Nanobody substitutions against a VOC domain-containing protein

One tryptophan stands out in the target site, touched at once by the starting nanobody's CDR1, CDR2 and framework. It belongs to a VOC domain-containing protein from Actinomycetota. All structures here are predicted, and every verdict on binding is computed from them rather than measured.

Target sequence: MEIKGIVWVGTATDRYDEAVAFFRDVLGLDVFHESPNLTVLRTGSGEWVEVFGPGHEHFGEFDRGPVVEFLVDDVPAARAELEARGVAFLHEDHSWNGYTWAHFRGPDGNIYGITSGPYRGGEAA

Starting nanobody: QVQLVESGGGLVQAGGSLRLSCAASGSIEGFLELGWYRQAPGKQRELVAAIYIRGSTYYADSVKGRFTLSRDNAKNTVYLQMNSLKPEDTAVYYCNVETRRNYWGQGTQVTVSS

Backbone model:
């Protein structure tokens, strides 16, 4: 497998409004989608930042800070290579709407992921 | 242009089940959010359940474990399975689809009697 870059960062917090305002107003990221418990922001290069509030499934799952996802061509194939090297994945691959992702813990105990999908070619809202 | 039509509402006794359907009349490919909202008399509309662009989900605490979102791509339809219904679930339920625009159905009444 080839790691093609970092394309996604997710953070779960009960300080949801403050976090969204920080990314939107202080860092100046583009708001792509906003709802009561999930906001998707994008960098100038098209990388995603997602903020999750209470009630979202990642709120209880992202327990050690922001989660970073690495872009790969084929998540199932990359997962198999990583598992053969001793990486323990936290769940089955999730595939939806042309996006696939899977999370694992690194040796430092933090959550990381692999993902595939149209991140860098995304359309403006 | 997308039109949304909800169905499956009605009167049910507490502890019962209902399945709401939301049929879309246009493409919902590349959606940002698919969800169900509800509004009880005299209250503000609240988000009950949603599936987002990457398939992650939200459920309101009051419905978690009892309600399940699903989708049937062949029928271009979104469902809300509602189990173990309580009188507090009584409301008009609205389907919402967000793409480049925000689309709402007309609503379907759910009444849960004690």
């Amino acid at each position: 497998m080839e790691i093609k870059g970092i394309v996604w960062v997710g953070t779960a917090t009960d300080r949801y409004d403050e976090a969204v305002a920080f990314f939107r107003d202080v860092l100046g990221l583009d708001v792509f989608h906003e709802s009561p418990n999930l906001t998707v922001l994008r960098t100038g290069s098209g990388e995603w930042v997602e903020v999750f509030g209470p009630g979202h499934e990642h709120f209880g799952e992202f327990d050690r800070g922001p989660v970073v996802e690495f872009l790969v061509d084929d998540v199932p194939a990359a997962r198999a290579e990583l598992e053969a090297r001793g990486v323990a994945f936290l769940h089955e691959d999730h595939s939806w709407n042309g996006y696939t992702w899977a999370h694992f813990r690194g040796p430092d105990g933090n959550i990381y992921g692999i993902t595939s999908g149209p991140y860098r070619g995304g359309e403006a809202a | 242009q997308v039109q949304l039509v909800e169905s499956g509402g009605g009167l049910v006794q507490a502890g019962g089940s209902l399945r709401l359907s939301c049929a879309a009349s246009g493409s919902i490919e590349g959606f940002l959010e698919l969800g169900w909202y509800r509004q009880a008399p005299g209250k503000q509309r609240e988000l009950v359940a949603a599936i987002y662009i990457r398939g992650s989900t939200y459920y309101a605490d009051s419905v978690k474990g009892r309600f399940t979102l699903s989708r049937d791509n062949a029928k271009n339809t979104v469902y809300l399975q509602m189990n173990s219904l309580k009188p507090e679930d009584t409301a008009v339920y609205y389907c919402n689809v967000e793409t480049r625009r925000n689309y709402w159905g007309q609503g379907t009444q759910v009444t849960v009697s004690s």

Numbering runs sequentially along each chain rather than following an antibody scheme. The tryptophan is the target's Trp96, and around it the site mixes aromatic rings, histidines and glutamates. Substitutions always refer to the nanobody. Each mutant is built on and compared with the baseline, the best design so far.

1. Glu33His and Ser56Lys replace a CDR1 glutamate that hydrogen-bonds to target His33 and a CDR2 serine that hydrogen-bonds to target His56 and rests against Glu57. The result is a large predicted loss. The mutant cannot be placed reliably on the target. Lysine may be too long for the serine's space, but either substitution could be responsible.

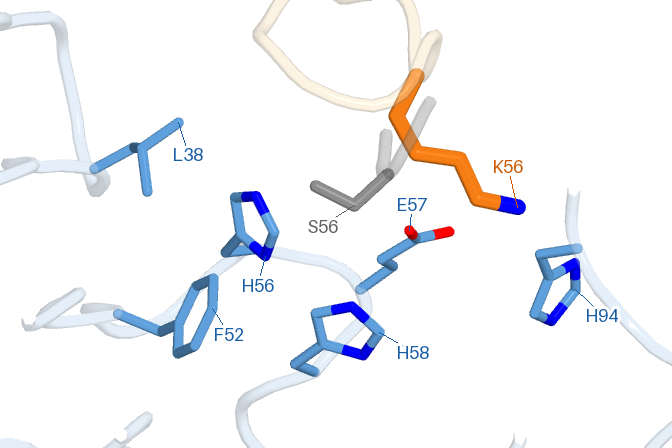
Ser56Lys near target His56, Glu57 and His58, with the old side chain in gray, the new one in orange and target residues in blue. In every panel, a dashed line is a polar contact in that particular model; the discussion ignores those that don't recur across predictions.

2. Ser56Asn alters the same serine, the partner of target His56, by itself. It is expected to reduce affinity sharply, and no dependable binding geometry emerges. Asparagine can also form hydrogen bonds, so the serine's small size or the exact reach of its hydroxyl probably matters.

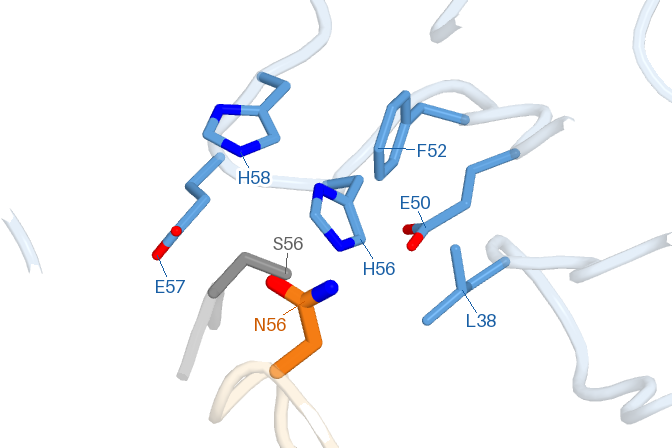
Ser56Asn beside target His56, Glu57 and His58.

3. Glu33Tyr removes the glutamate bonded to target His33, while Thr57Tyr replaces a CDR2 threonine that bonds to target Glu57 through both backbone and side chain. This mutant is a poorer predicted binder. Tyr33 lies against target Ser35 and Pro36, which the nanobody's Tyr52 now also reaches, and Tyr57 keeps only the backbone bonds. Elsewhere, Leu32, Ile51 and Ile53 lose contacts with target Phe32, Trp96 and Asn97, respectively, suggesting that the added bulk shifts the loops.

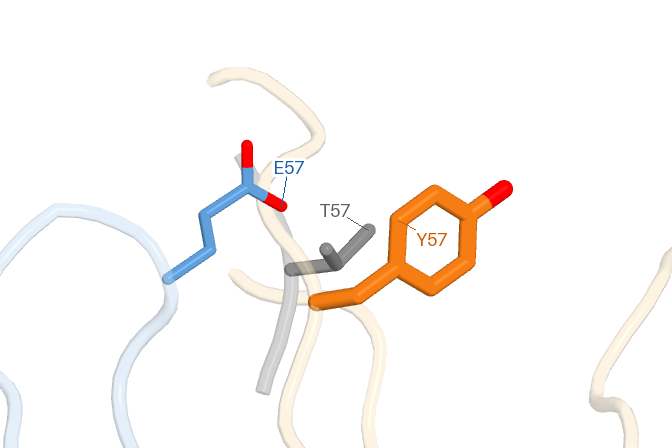
Thr57Tyr next to target Glu57.

4. Ile53His and Tyr58Arg both fall in CDR2. The isoleucine nestles against target Trp48 and Tyr99, with a backbone bond to Asn97, and the tyrosine covers target Asn37 and Gly55. The pair is predicted to be very damaging, leaving the nanobody's placement uncertain. More polar side chains may suit these packing roles badly, though their effects cannot be separated.

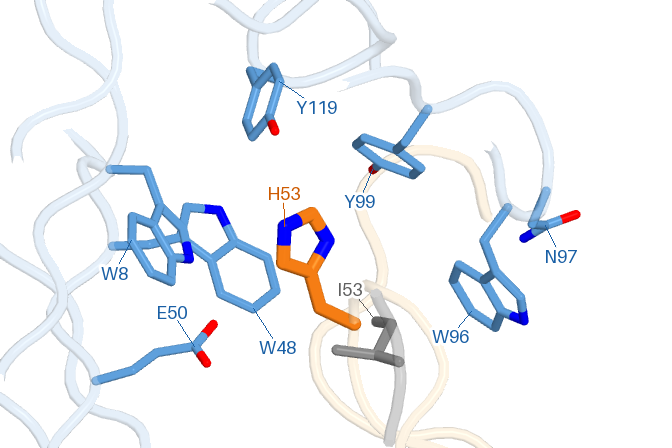
Ile53His among target Trp48, Trp96, Asn97 and Tyr99.

5. Phe31Pro replaces a CDR1 ring lying on target Trp96 and Asn97. It comes with Arg54Ser, which shortens a CDR2 arginine that pairs with target Glu50 and Glu69 amid Trp8, Trp48, Tyr99, Trp101 and Tyr119. The mutant is predicted to bind far worse, with no credible complex. Serine cannot fill that aromatic pocket or offset its charge, and proline restricts the backbone, so both are plausible causes.

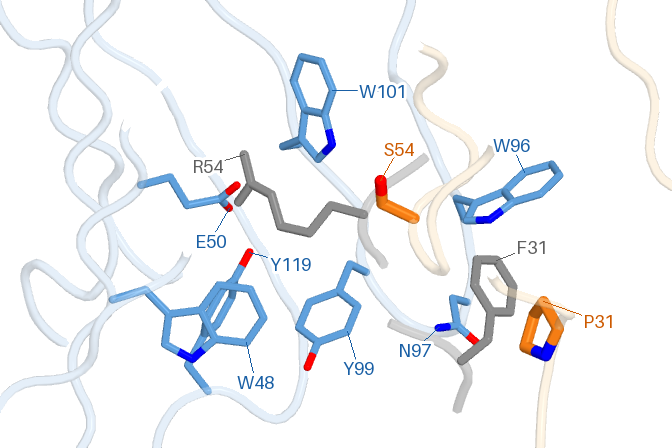
Arg54Ser and Phe31Pro, laid onto the baseline pose, near target Trp48, Glu50, Trp96 and Trp101.

6. Glu33Tyr and Thr57Ala again replace the side chains bonded to target His33 and Glu57. The combination is expected to enhance affinity and becomes the baseline. Tyr33 settles on target Ser35 and Pro36, the nanobody's Tyr52 gains a hydrogen bond to the Pro36 backbone, and Ala57 retains the backbone bonds to Glu57. Mutant 3 differs only at position 57, so alanine is favored over tyrosine there, perhaps because it preserves backbone pairing without disturbing the loops.

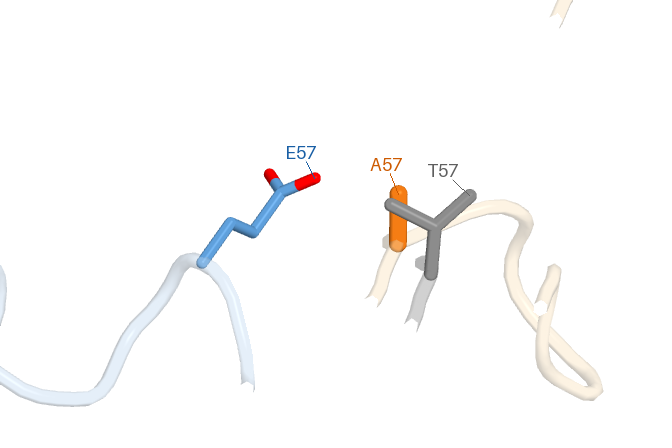
Thr57Ala next to target Glu57.

7. Tyr33Gln exchanges the ring on target Ser35 and Pro36 for a flexible amide. This is a predicted loss. Gln33 touches and hydrogen-bonds to target His33 instead, while the nanobody's Tyr52 and Arg71 lose their bonds to the backbone of target Pro36 and Ser95, respectively. A ring against proline appears to be worth more than a polar link to the histidine.

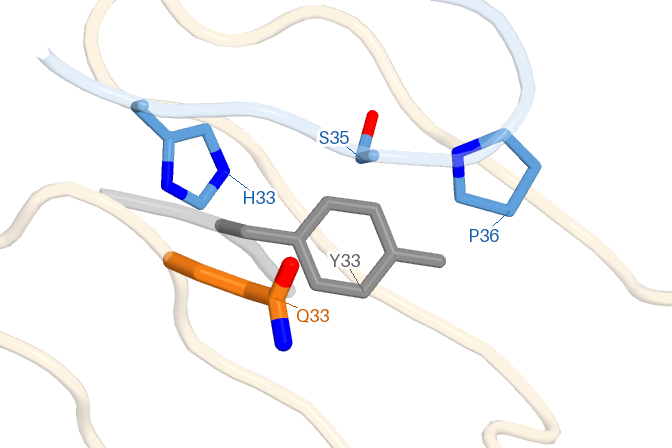
Tyr33Gln near target His33, Ser35 and Pro36.

8. Arg54Met replaces the arginine in the aromatic pocket, which in this baseline forms a salt bridge with target Glu69 and hydrogen bonds with Thr115 and Tyr119. A large predicted loss follows, and the model finds no trustworthy docking. Methionine is long and can pack against rings, so the likely deficit is arginine's charged, hydrogen-bonding tip.

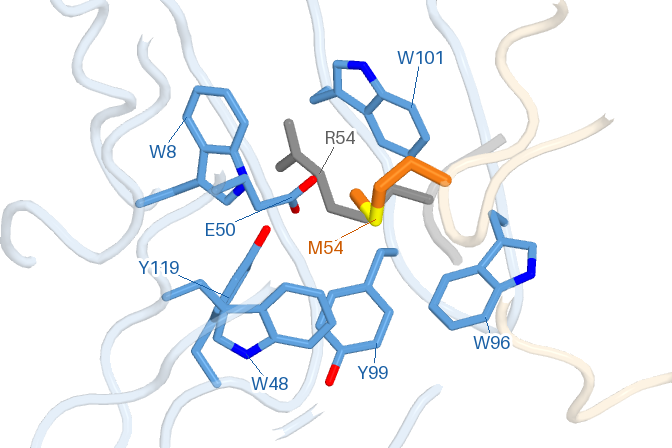
Arg54Met among target Trp8, Trp48, Glu50, Tyr99, Trp101 and Tyr119.

9. Ile51Arg changes a CDR2 residue resting on target Trp96, and Ser56Asn changes the partner of target His56. This is a much poorer predicted binder, whose orientation is unresolved. Ser56Asn alone had a similar effect on the starting design, so little can be inferred about Arg51.

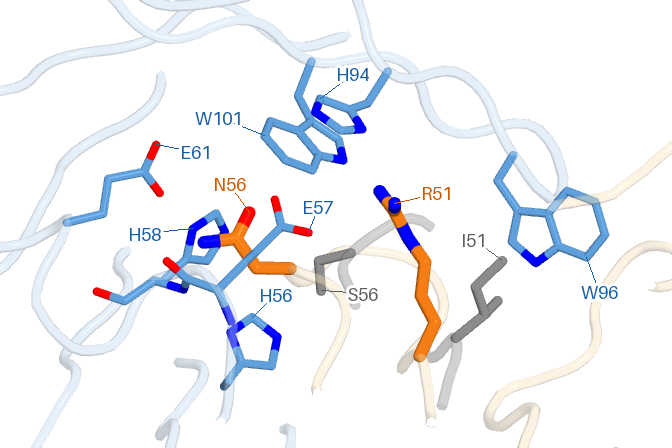
Ser56Asn and Ile51Arg, laid onto the baseline pose, near target His56, Glu57 and Trp96.

10. Tyr33Arg and Tyr58Ile remove rings that lie, respectively, on target Ser35 and Pro36 and on target Gly55 and His56. Together they are expected to reduce affinity greatly. No reliable interface remains to inspect. Flat rings may cover these loops better than a charged or branched side chain, but neither substitution is tested alone.

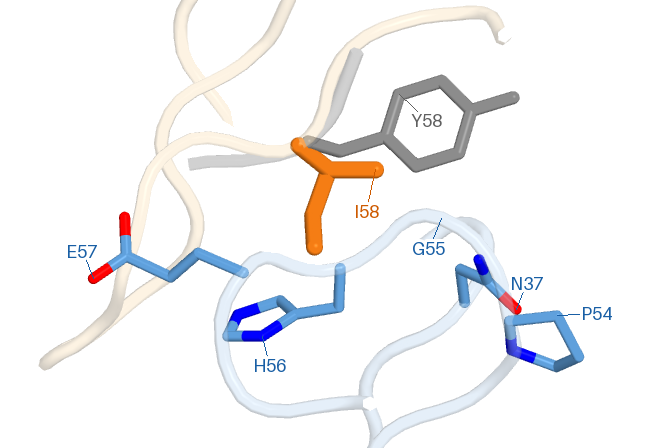
Tyr58Ile, laid onto the baseline pose, near target Asn37, Gly55 and His56.

11. Ile28Leu alters a CDR1 residue with no consistent contact to the target. It is predicted to be advantageous and joins the baseline. Leu28 also stays clear of the target, and the nanobody's Arg71 loses its bond to the backbone of target Ser95. The contacts do not explain the gain, although an effect on CDR1 shape is possible.

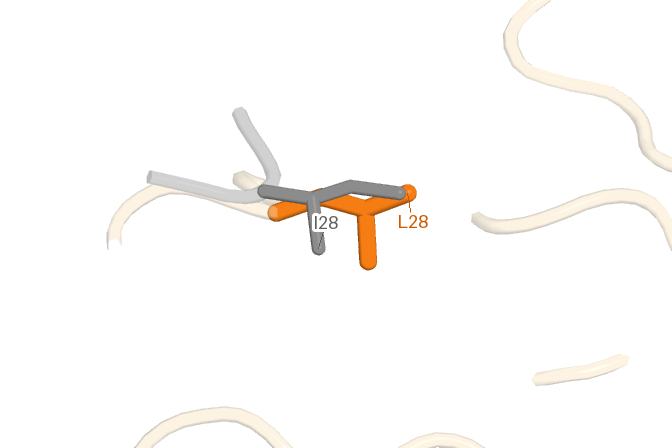
Ile28Leu, with no target residue close enough to be drawn.

12. Tyr59Phe trims the hydroxyl from a CDR2 residue whose backbone bonds to that of target Gly55, and Asn102Asp adds a charge at a CDR3 position with no lasting target contact. The mutant is predicted to bind better, so both substitutions are carried forward. Phe59 keeps the backbone bond and Asp102 remains off the interface. The contacts offer no reason for the gain, and neither substitution can be credited alone.

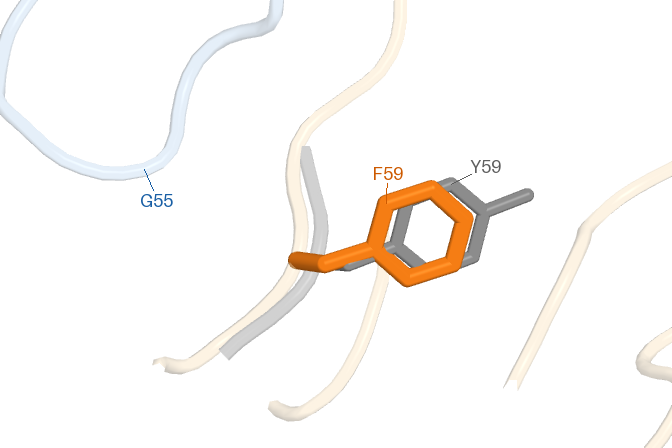
Tyr59Phe beside target Gly55.

13. Leu28Phe enlarges the CDR1 residue that stays off the target, and Phe59Asp replaces the residue paired with the backbone of target Gly55. The pair is predicted to be damaging, and the baseline stands. Phe28 makes no regular contact and Asp59 preserves the backbone bond. The cause may therefore lie in the nanobody's own packing, which these contacts do not reveal.

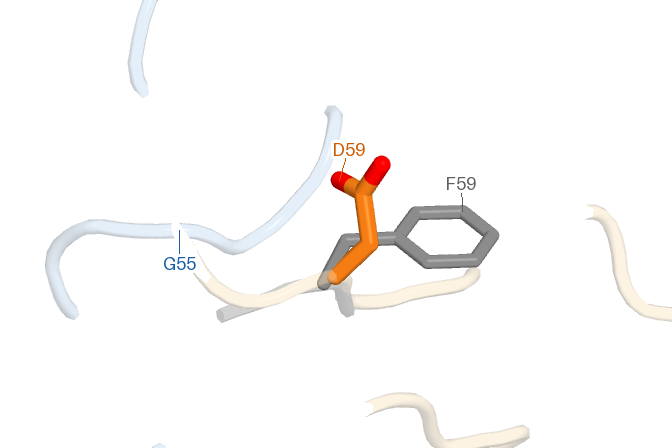
Phe59Asp beside target Gly55.

14. Tyr33Glu puts the starting glutamate back in place of the ring on target Ser35 and Pro36. This gives a large predicted loss and no convincing bound arrangement. Since the starting design does dock with Glu33, the intervening substitutions seem to have made the interface more dependent on the tyrosine.

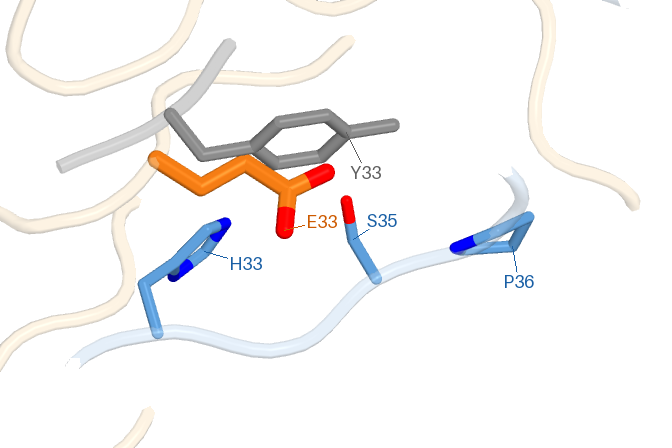
Tyr33Glu near target His33, Ser35 and Pro36.

15. Leu28Ser changes the noncontacting CDR1 leucine, while Arg54Val changes the arginine that reaches through the aromatic pocket to target Glu69. The mutant is predicted to bind much worse, and its position on the target is undetermined. Short, uncharged valine could account for this, as methionine does in mutant 8, though Ser28 may contribute.

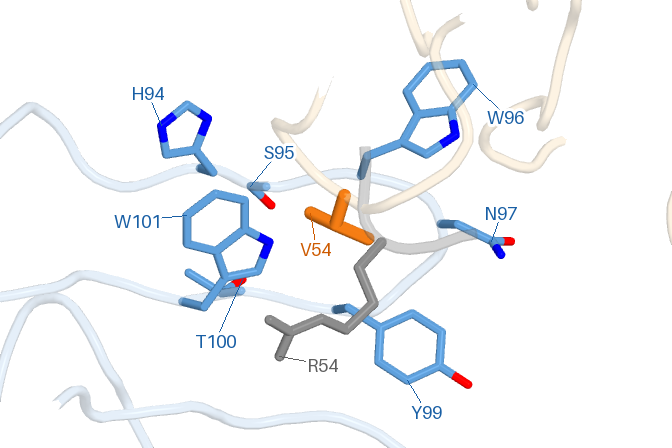
Arg54Val, laid onto the baseline pose, near target Trp96, Asn97, Tyr99 and Trp101.

16. Tyr33Gln replaces the ring on target Ser35 and Pro36, and Phe59Tyr restores the hydroxyl on the residue paired with target Gly55. These are expected to reduce affinity severely. Gln33 leans on target His33, and Tyr59 no longer holds Gly55. The nanobody's Leu32 gains target Phe32, its Tyr52 bonds to Ser35 instead of Pro36, and its Arg54 loses bonds to Trp101 and Thr115. Tyr59 makes the backbone bond in an earlier baseline, so losing Tyr33 may be what shifts the interface.

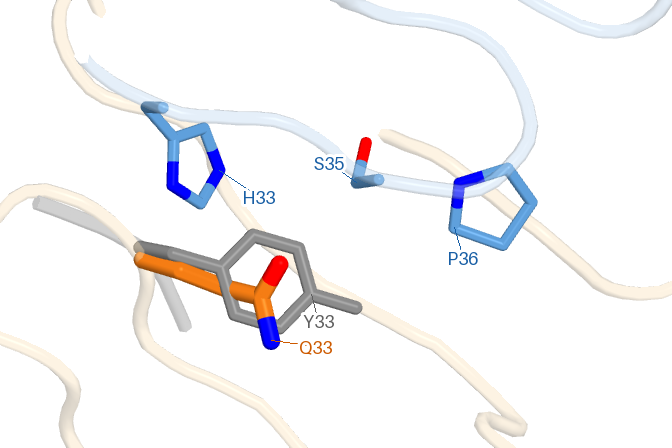
Tyr33Gln near target His33, Ser35 and Pro36.

The best design is mutant 12, which carries Ile28Leu, Glu33Tyr, Thr57Ala, Tyr59Phe and Asn102Asp. It is a far better predicted binder than the start, with a confidently modelled interface.

Final nanobody: QVQLVESGGGLVQAGGSLRLSCAASGSLEGFLYLGWYRQAPGKQRELVAAIYIRGSAYFADSVKGRFTLSRDNAKNTVYLQMNSLKPEDTAVYYCNVETRRDYWGQGTQVTVSS

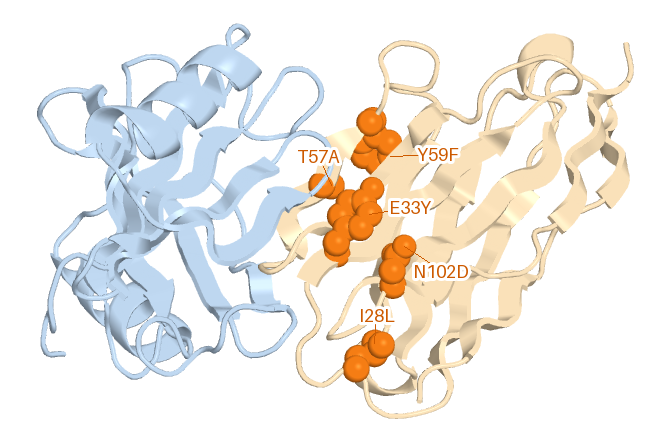
The final complex, with the target in pale blue, the nanobody in pale orange and side chains that differ from the start as orange spheres.

For this target, the predictions favor a CDR2 that places Arg54 in the aromatic pocket, with its charge against target Glu69. They favor a small Ser56 bonded to target His56, and Ala57 and Phe59 pairing through their backbones with target Glu57 and Gly55. The target's Ser35 and Pro36 are best covered by aromatic rings, here Tyr33 and Tyr52. The nanobody's Phe31, Ile51 and Ile53 supply nonpolar packing on target Trp96 and Trp48, and its Tyr58 lies over target Gly55 and His56, although these positions are changed only in combination. Away from the interface, the predictions prefer Leu28 to isoleucine for unclear reasons, and Asp102 is supported only together with Phe59. They argue against an uncharged residue at nanobody position 54, a larger side chain at 56, a bulky ring at 57 and a flexible polar side chain at 33.